Scientist: The target is the NitT/TauT family transport system ATP-binding protein from Microbacterium pseudoresistens.
Target sequence: MKSIDLEVPKGQFLCLVGPSGCGKTTLLNMISGALRPERGSVNVNTQKPRASAVGYMFARDSLMPWRPVRTNVAYALELRGVRKQDRLARADEMLELVGLGGKGHLHPQQLSHGMRQRANLARTLALDPELMLVDEPFGALDAQTKARLQGEFLRIWEGTGKTVIFVTHDLSEAALIADRIVVMGEGEIRKDITVDFERPRDLDKLRFASGYQDLVHSLWGLFSSGEEQ
Starting nanobody, numbered sequentially along the chain: QVQLVESGGGLVQPGGSLRLSCVDSRSISKFYDLNWYRQAPGKERELVAALYTFGRTYYADSVKGRFTISRDNAKNTVYLQMRDLKPEDTAVYYCNLYKPFSDDPPPWGQGTQVTVSS

Predicted structure:
């Protein structure tokens, strides 16, 4: 990874886009504290310790298959020594929020892929992080399920005001959901675009708006012109 | 099942105030987002205020600073306090409950008419 200088205002929804292997996941790992930079620093301005302030929602289904969904959602609280009654109550609240009320006893393999992504969102929210790192959460879903989860994710985000860094290779998705799109290539920032569509967004209408279509076309032009070499 | 009843509308002069109420016969869960919409004649229904599950609020630019959404959980009531009313605020006002990931949203109520004229 070359040199990256990136500043994300509190409450911003930022999308990182770029080809596979361009350093997006490495950057998320450095921000989360899972990977130390060889040079420079990562500064997360929060009122909590970094480990508690940052929630990471992984690209792959990372739910532990040997544990019920309920205890998967409570996992980070368990690691912090939160009493069983309290962490399970919090898990139940988060499951209800994501439409999985009453399903906490199921194991991950008993859930559809979309349901497992909802459970992952519940797990991420359980610690009430200030910064959410989200790595391609919807990439393996059919178009209708993806569209619904995109809308519901934004609805929850709008209500919480959290800072989000969302990694995707889908330019149409980035243009639809983000306040800001950062295009990465060869371990550096190639473009930094403000997305000024009004919030809250009606995604079904926005997909057909000329402003959105123009933005998507412009993003494709960046990849087609060879600027990503 | 869920029945939303809006009230508190009426005729008011420019600069006046009204407080709209929305009552739900069932409990208003903390997991519902609470919304006020309005629809003027010949226009689409638009969101004017929201109180999200986690307490954050939204206001449309046209009403920001003049309208305040709130709730009283003991009474299962959502309020919209409207101040400094303008003729362009004339519309039927509807409350609505939304629960993320729910397939069974409550039906719209009848609404309450607000008319702002001299």
The structures and the binding effects we discuss are computed, not measured, and may be wrong. Take T53→V in CDR2 first. What does this substitution do?

Colleague: It is predicted to improve binding, by a plain margin, so V53 is carried forward. In the starting design, T53 only grazes the target's L97, a helix residue. V53 makes fuller contact with it. Swapping a polar side chain for a greasy one of similar size probably suits a leucine neighbor. The model also loses a salt bridge between the binder's E44 and the target's K205, so the gain comes despite that.

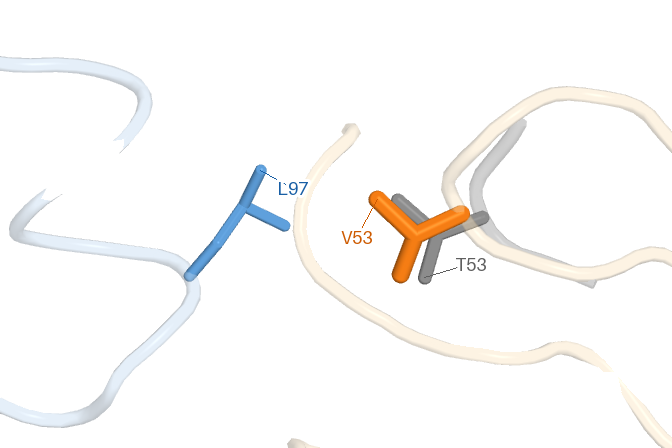
Close-up of T53→V with the target's L97; the old side chain is gray, the new one orange and the target blue. Here and below, any dashes link polar atoms that lie close in one sampled model; only those that persist from model to model count as bonds in the text.

Scientist: With V53 in place, the next variant pairs F31→I in CDR1 with Y52→S in CDR2. How does it do?

Colleague: It underperforms in silico by a wide margin, and the best design so far stays as it was. Before the change, F31 lies against E93 and E96 on a target helix, while Y52 covers E158 and G159. With both substituted, the model no longer settles on a reliable placement, so there are no new contacts to read. Both substitutions remove an aromatic ring, which may cost contact surface, but the pair can't tell us which loss matters more.

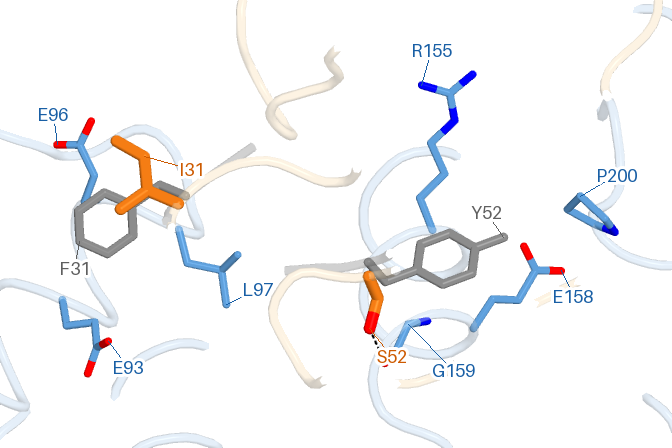
Close-up of F31→I and Y52→S, with target residues including E93, E96, E158 and G159.

Scientist: And F54→A in CDR2 together with F101→L in CDR3?

Colleague: That variant is a much poorer predicted binder, so neither substitution is kept. F54 starts out against M94, L97, I156 and T160. F101 is buried among V98, R118, L149, E152 and I156, and its backbone also hydrogen-bonds to R148 and E152. The double variant gives no dependable pose. Both new side chains are smaller, and a likely reason is that they fill this largely greasy surface less well. The blame can't be divided between them.

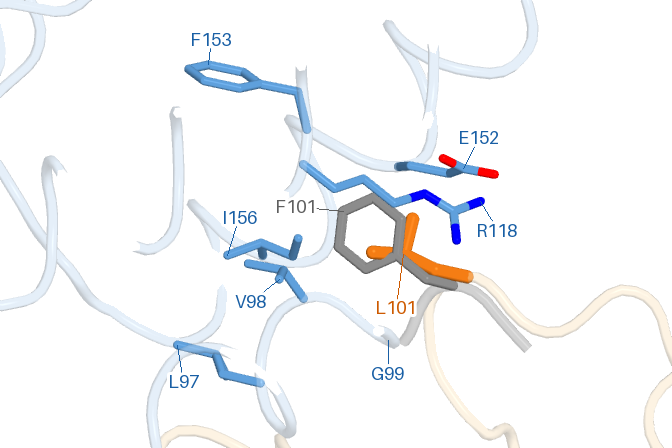
Close-up of F101→L, with target residues including V98, R118, E152 and I156.

Scientist: The helix near CDR1 carries E93 and E96. What happens with F31→R in CDR1 and K99→R in CDR3, which put two arginines near those acids?

Colleague: The pair is expected to reduce affinity, plainly though not drastically, and the best design so far is unchanged. R31 still touches E96 but forms no salt bridge in the model. K99 had a salt bridge with E96, whereas R99 hardly reaches it. The neighboring K30 also loses its salt bridge with E93. N35 and Y52 pick up contacts with R155, yet these don't seem to compensate. Perhaps the added positive charge competes for the same acids instead of adding to the attraction.

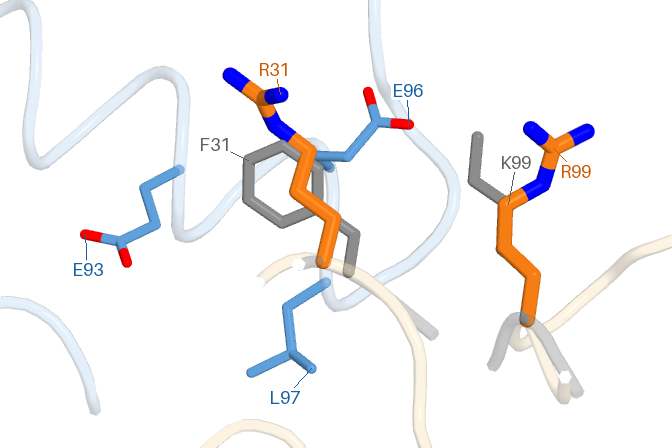
Close-up of F31→R and K99→R, with the target's E93, E96 and L97.

Scientist: Now L34→K in CDR1 with F54→L in CDR2. Does a leucine work at 54?

Colleague: This variant outperforms the best design so far in silico, by a plain margin, so K34 and L54 are both carried forward. L54 keeps the contacts with L97 and T160 but gives up those with M94 and I156. Position 34 has no steady target contact before or after. The contacts therefore don't explain the gain, and the two substitutions can't be separated. What we can say is that leucine is tolerated at 54 in this setting.

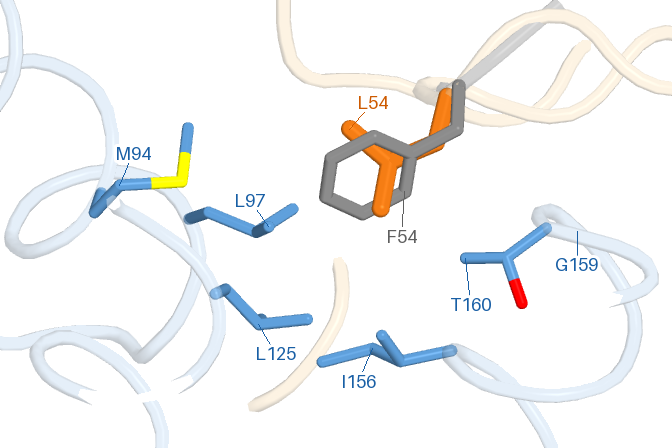
Close-up of F54→L, with target residues including M94, L97, I156 and T160.

Scientist: From that design, what about R56→E in CDR2 along with Y98→L in CDR3?

Colleague: Binding is predicted to be strongly impaired, and both substitutions are dropped. R56 hydrogen-bonds to the backbone of E158 and lies over G159 and G161. Y98 hydrogen-bonds to E152 and also covers R155. The variant yields no trustworthy pose. One plausible factor is charge: E56 would put a negative side chain close to the target's acidic E158. Leucine at 98 also gives up a hydrogen bond, so the fault may be shared.

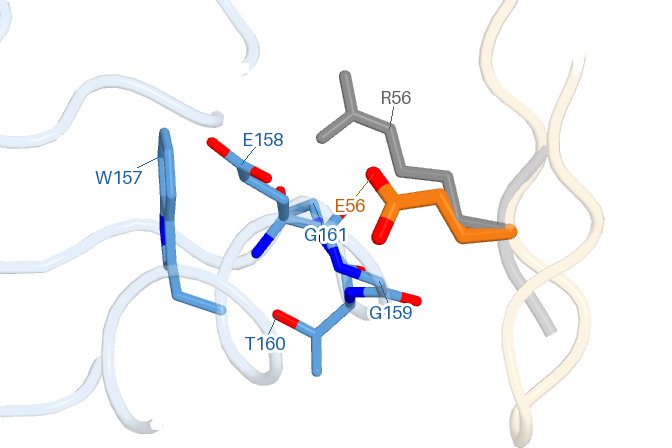
Close-up of R56→E, laid onto the earlier design's pose, with target residues including E158, G159 and G161.

Scientist: Next, L54→I in CDR2 with P100→L in CDR3. Both stay hydrophobic.

Colleague: Even so, it is a far poorer predicted binder, and the best design so far keeps L54 and P100. L54 rests on L97 and T160, and P100 on I156. Neither replacement can be placed with confidence. Since greasiness is retained at both positions, side-chain shape may be what counts, but that is a tentative reading of a paired result.

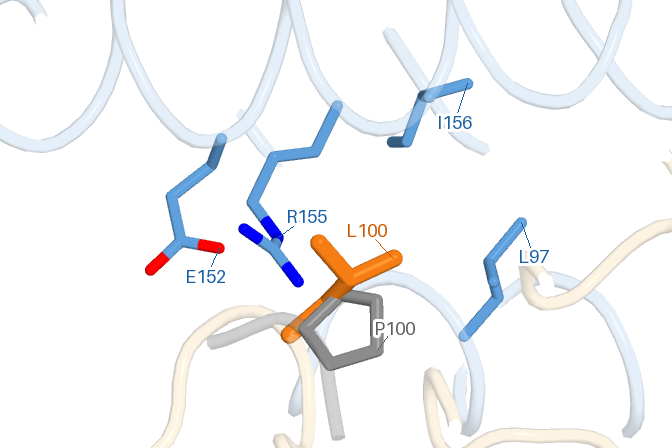
Close-up of P100→L, with the target's L97, E152, R155 and I156.

Scientist: Here is a substitution on its own: Y98→R in CDR3. What does it do next to E152 and R155?

Colleague: It roughly ties with the best design so far in the predictions, so Y98 stays. Tyrosine hydrogen-bonds to E152 and lies against R155. Arginine makes a salt bridge with E152 and still touches R155, but now sits near that residue's like charge. The attraction and the repulsion may roughly cancel.

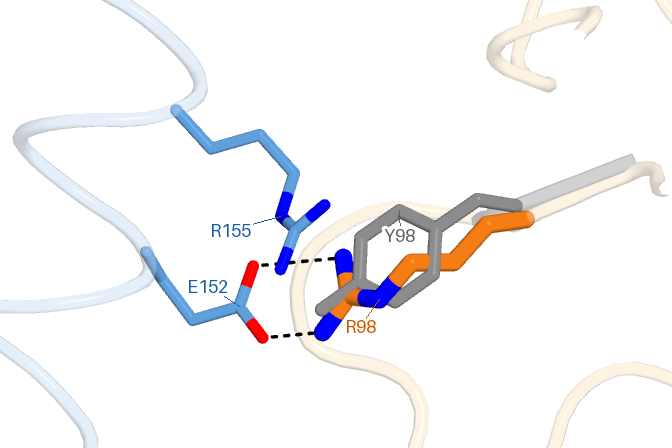
Close-up of Y98→R, with the target's E152 and R155.

Scientist: And Y98→M, also alone?

Colleague: Methionine underperforms badly in silico, and Y98 is retained. The contacts with E152 and R155 can no longer be modelled reliably. Because this is a single substitution, the predicted loss belongs to position 98 itself. Methionine has neither an aromatic ring nor a group that could replace the hydrogen bond to E152, which is a likely reason. Arginine, by contrast, kept a polar link to that acid.

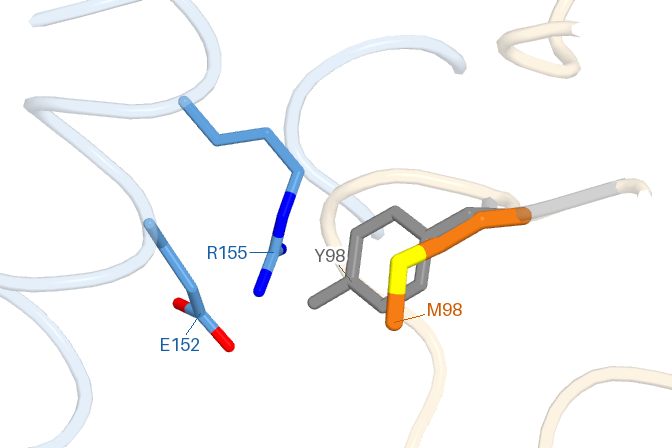
Close-up of Y98→M, with the target's E152 and R155.

Scientist: Turn to P100→Y together with P106→A, both in CDR3. What does the larger side chain at 100 do?

Colleague: The pair is expected to enhance affinity, by a plain margin, and Y100 and A106 join the best design so far. P100 touches only I156, while Y100 spreads over L97, R155 and I156. A bigger aromatic side chain offers more surface to this patch, which probably helps. Position 106 has no steady target contact in either version, so its share of the gain, if any, is unknown.

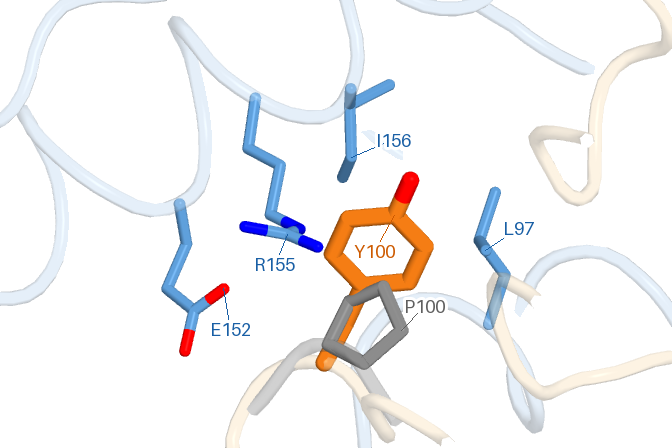
Close-up of P100→Y, with the target's L97, E152, R155 and I156.

Scientist: Then Y98→N and Y100→F, again both in CDR3?

Colleague: This variant is predicted to bind much less well, so both tyrosines stay. The model loses its reliable pose, and with it Y98's contacts to E152 and R155 and Y100's to L97, R155 and I156. Asparagine is polar but much smaller than tyrosine, so it may not span the same area. Phenylalanine keeps the ring at 100 and loses only the hydroxyl. I can't tell how much that second change contributes.

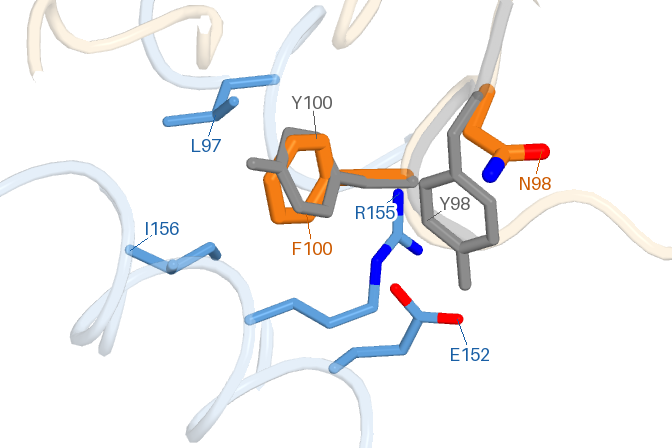
Close-up of Y98→N and Y100→F, with the target's L97, E152, R155 and I156.

Scientist: Y98→R comes back here, joined by F31→L in CDR1. Is the result the same as before?

Colleague: No, this combination is a far poorer predicted binder, and it is set aside. L31 keeps E96 but loses E93. R98 still touches R155 and sits near its like charge, but this time the model shows no salt bridge with E152. That would leave the repulsion without its counterweight. The background also differs from the earlier arginine test, so F31→L can't be held solely responsible.

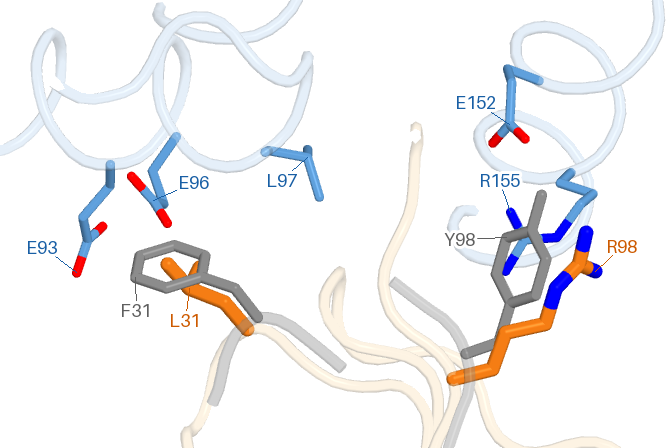
Close-up of F31→L and Y98→R, with the target's E93, E96, L97, E152 and R155.

Scientist: What about G55→D in CDR2 with S102→G in CDR3?

Colleague: Predicted binding drops sharply, and G55 and S102 remain. The direct changes look small: G55 only brushes G159, D55 has no steady contact, and residue 102 keeps its backbone hydrogen bond to R148. The clearer loss is next door, where the binder's D103 no longer forms its salt bridge with R148. That may contribute, but the contacts hardly account for so large a drop.

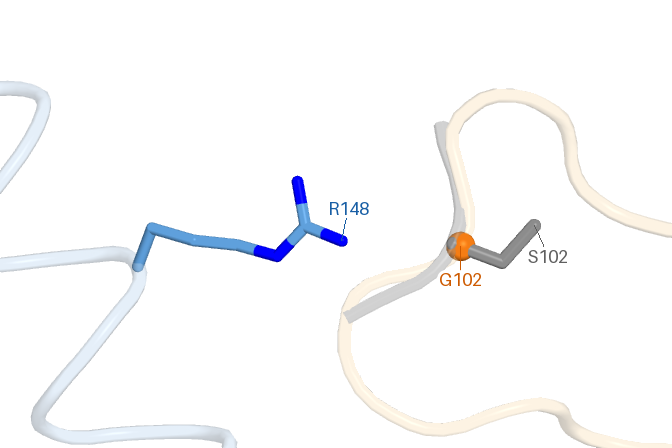
Close-up of S102→G, with the target's R148.

Scientist: Now Y58→T in CDR2, with Y100→P returning proline to CDR3.

Colleague: It underperforms in silico, plainly but not severely, so Y58 and Y100 are kept. Y58 covers P200 in a target loop, whereas T58 merely grazes E158. P100 makes only faint contact with L97, G99 and E152. R56 gains a salt bridge with E158, and D33 and Y52 gain contact with R155, but the balance is still unfavorable. Two large aromatic side chains have given way to smaller ones, and the lost surface is a reasonable explanation.

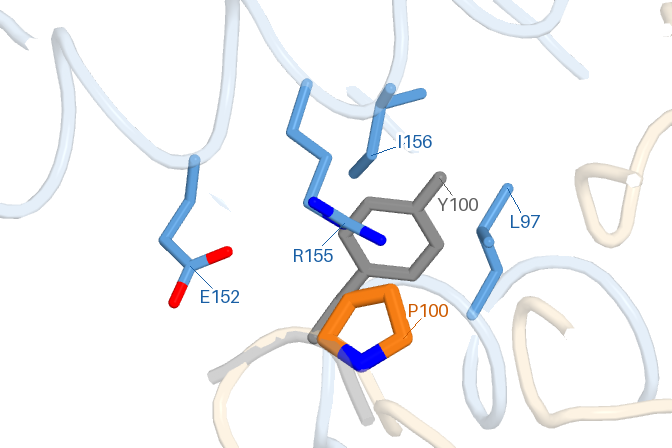
Close-up of Y100→P, with the target's L97, E152, R155 and I156.

Scientist: And Y52→I in CDR2 with Y98→L in CDR3?

Colleague: The variant is a much poorer predicted binder, and the best design so far stands. Y52's contacts with E158 and G159, and Y98's with E152 and R155, give way to an unreliable pose. Both replacements are greasy and lack a ring or a polar group, which may suit these partly charged surroundings poorly. Again, the two effects can't be separated.

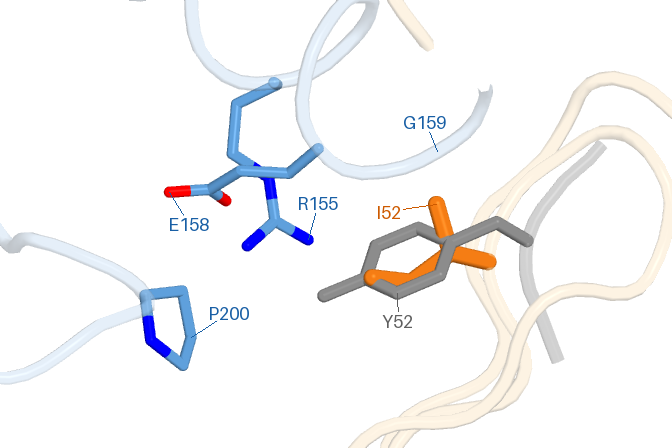
Close-up of Y52→I, with the target's R155, E158, G159 and P200.

Scientist: So which design comes out on top, and what does it carry?

Colleague: The one that gained Y100 and A106, which also holds K34, V53 and L54. It is predicted to be a far better binder than the starting nanobody.
Final sequence: QVQLVESGGGLVQPGGSLRLSCVDSRSISKFYDKNWYRQAPGKERELVAALYVLGRTYYADSVKGRFTISRDNAKNTVYLQMRDLKPEDTAVYYCNLYKYFSDDPAPWGQGTQVTVSS

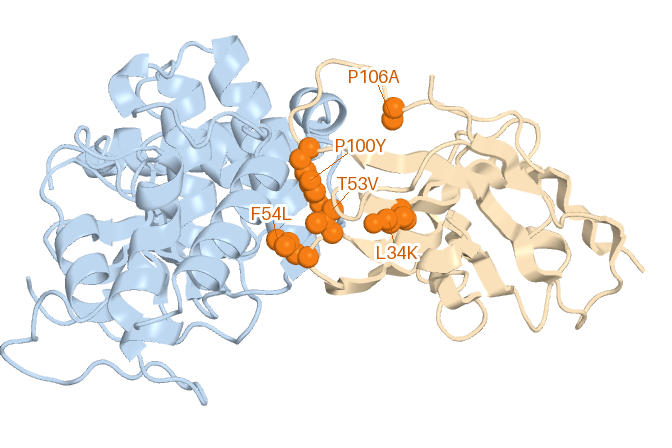
The whole final complex, with the target pale blue, the binder pale orange and the side chains that differ from the start as orange spheres.

Scientist: What does this target seem to want from a binder?

Colleague: The predictions favor a greasy and aromatic core ringed by matched charges. Around L97, they favor valine at 53, the best-isolated gain, and leucine at 54, though that came with L34→K. At 100 they favor tyrosine, which reaches L97, R155 and I156; proline, leucine and phenylalanine did less well there, always in paired tests.

Position 98 needs a side chain that can engage E152 beside R155. Tyrosine does this, arginine matched it once, and methionine alone failed badly in the predictions. The aromatics at 31, 52, 58 and 101 look worth keeping, although every test of them was paired.

For charge, the modelled interface sets K30 against E93, K99 against E96, D33 against R155 and D103 against R148. R56 serves the E158 to G161 stretch. What the predictions advise against is acid near E158, extra arginines crowding E93 and E96, and small or ringless replacements for the contacting tyrosines, with arginine at 98 the one partial exception.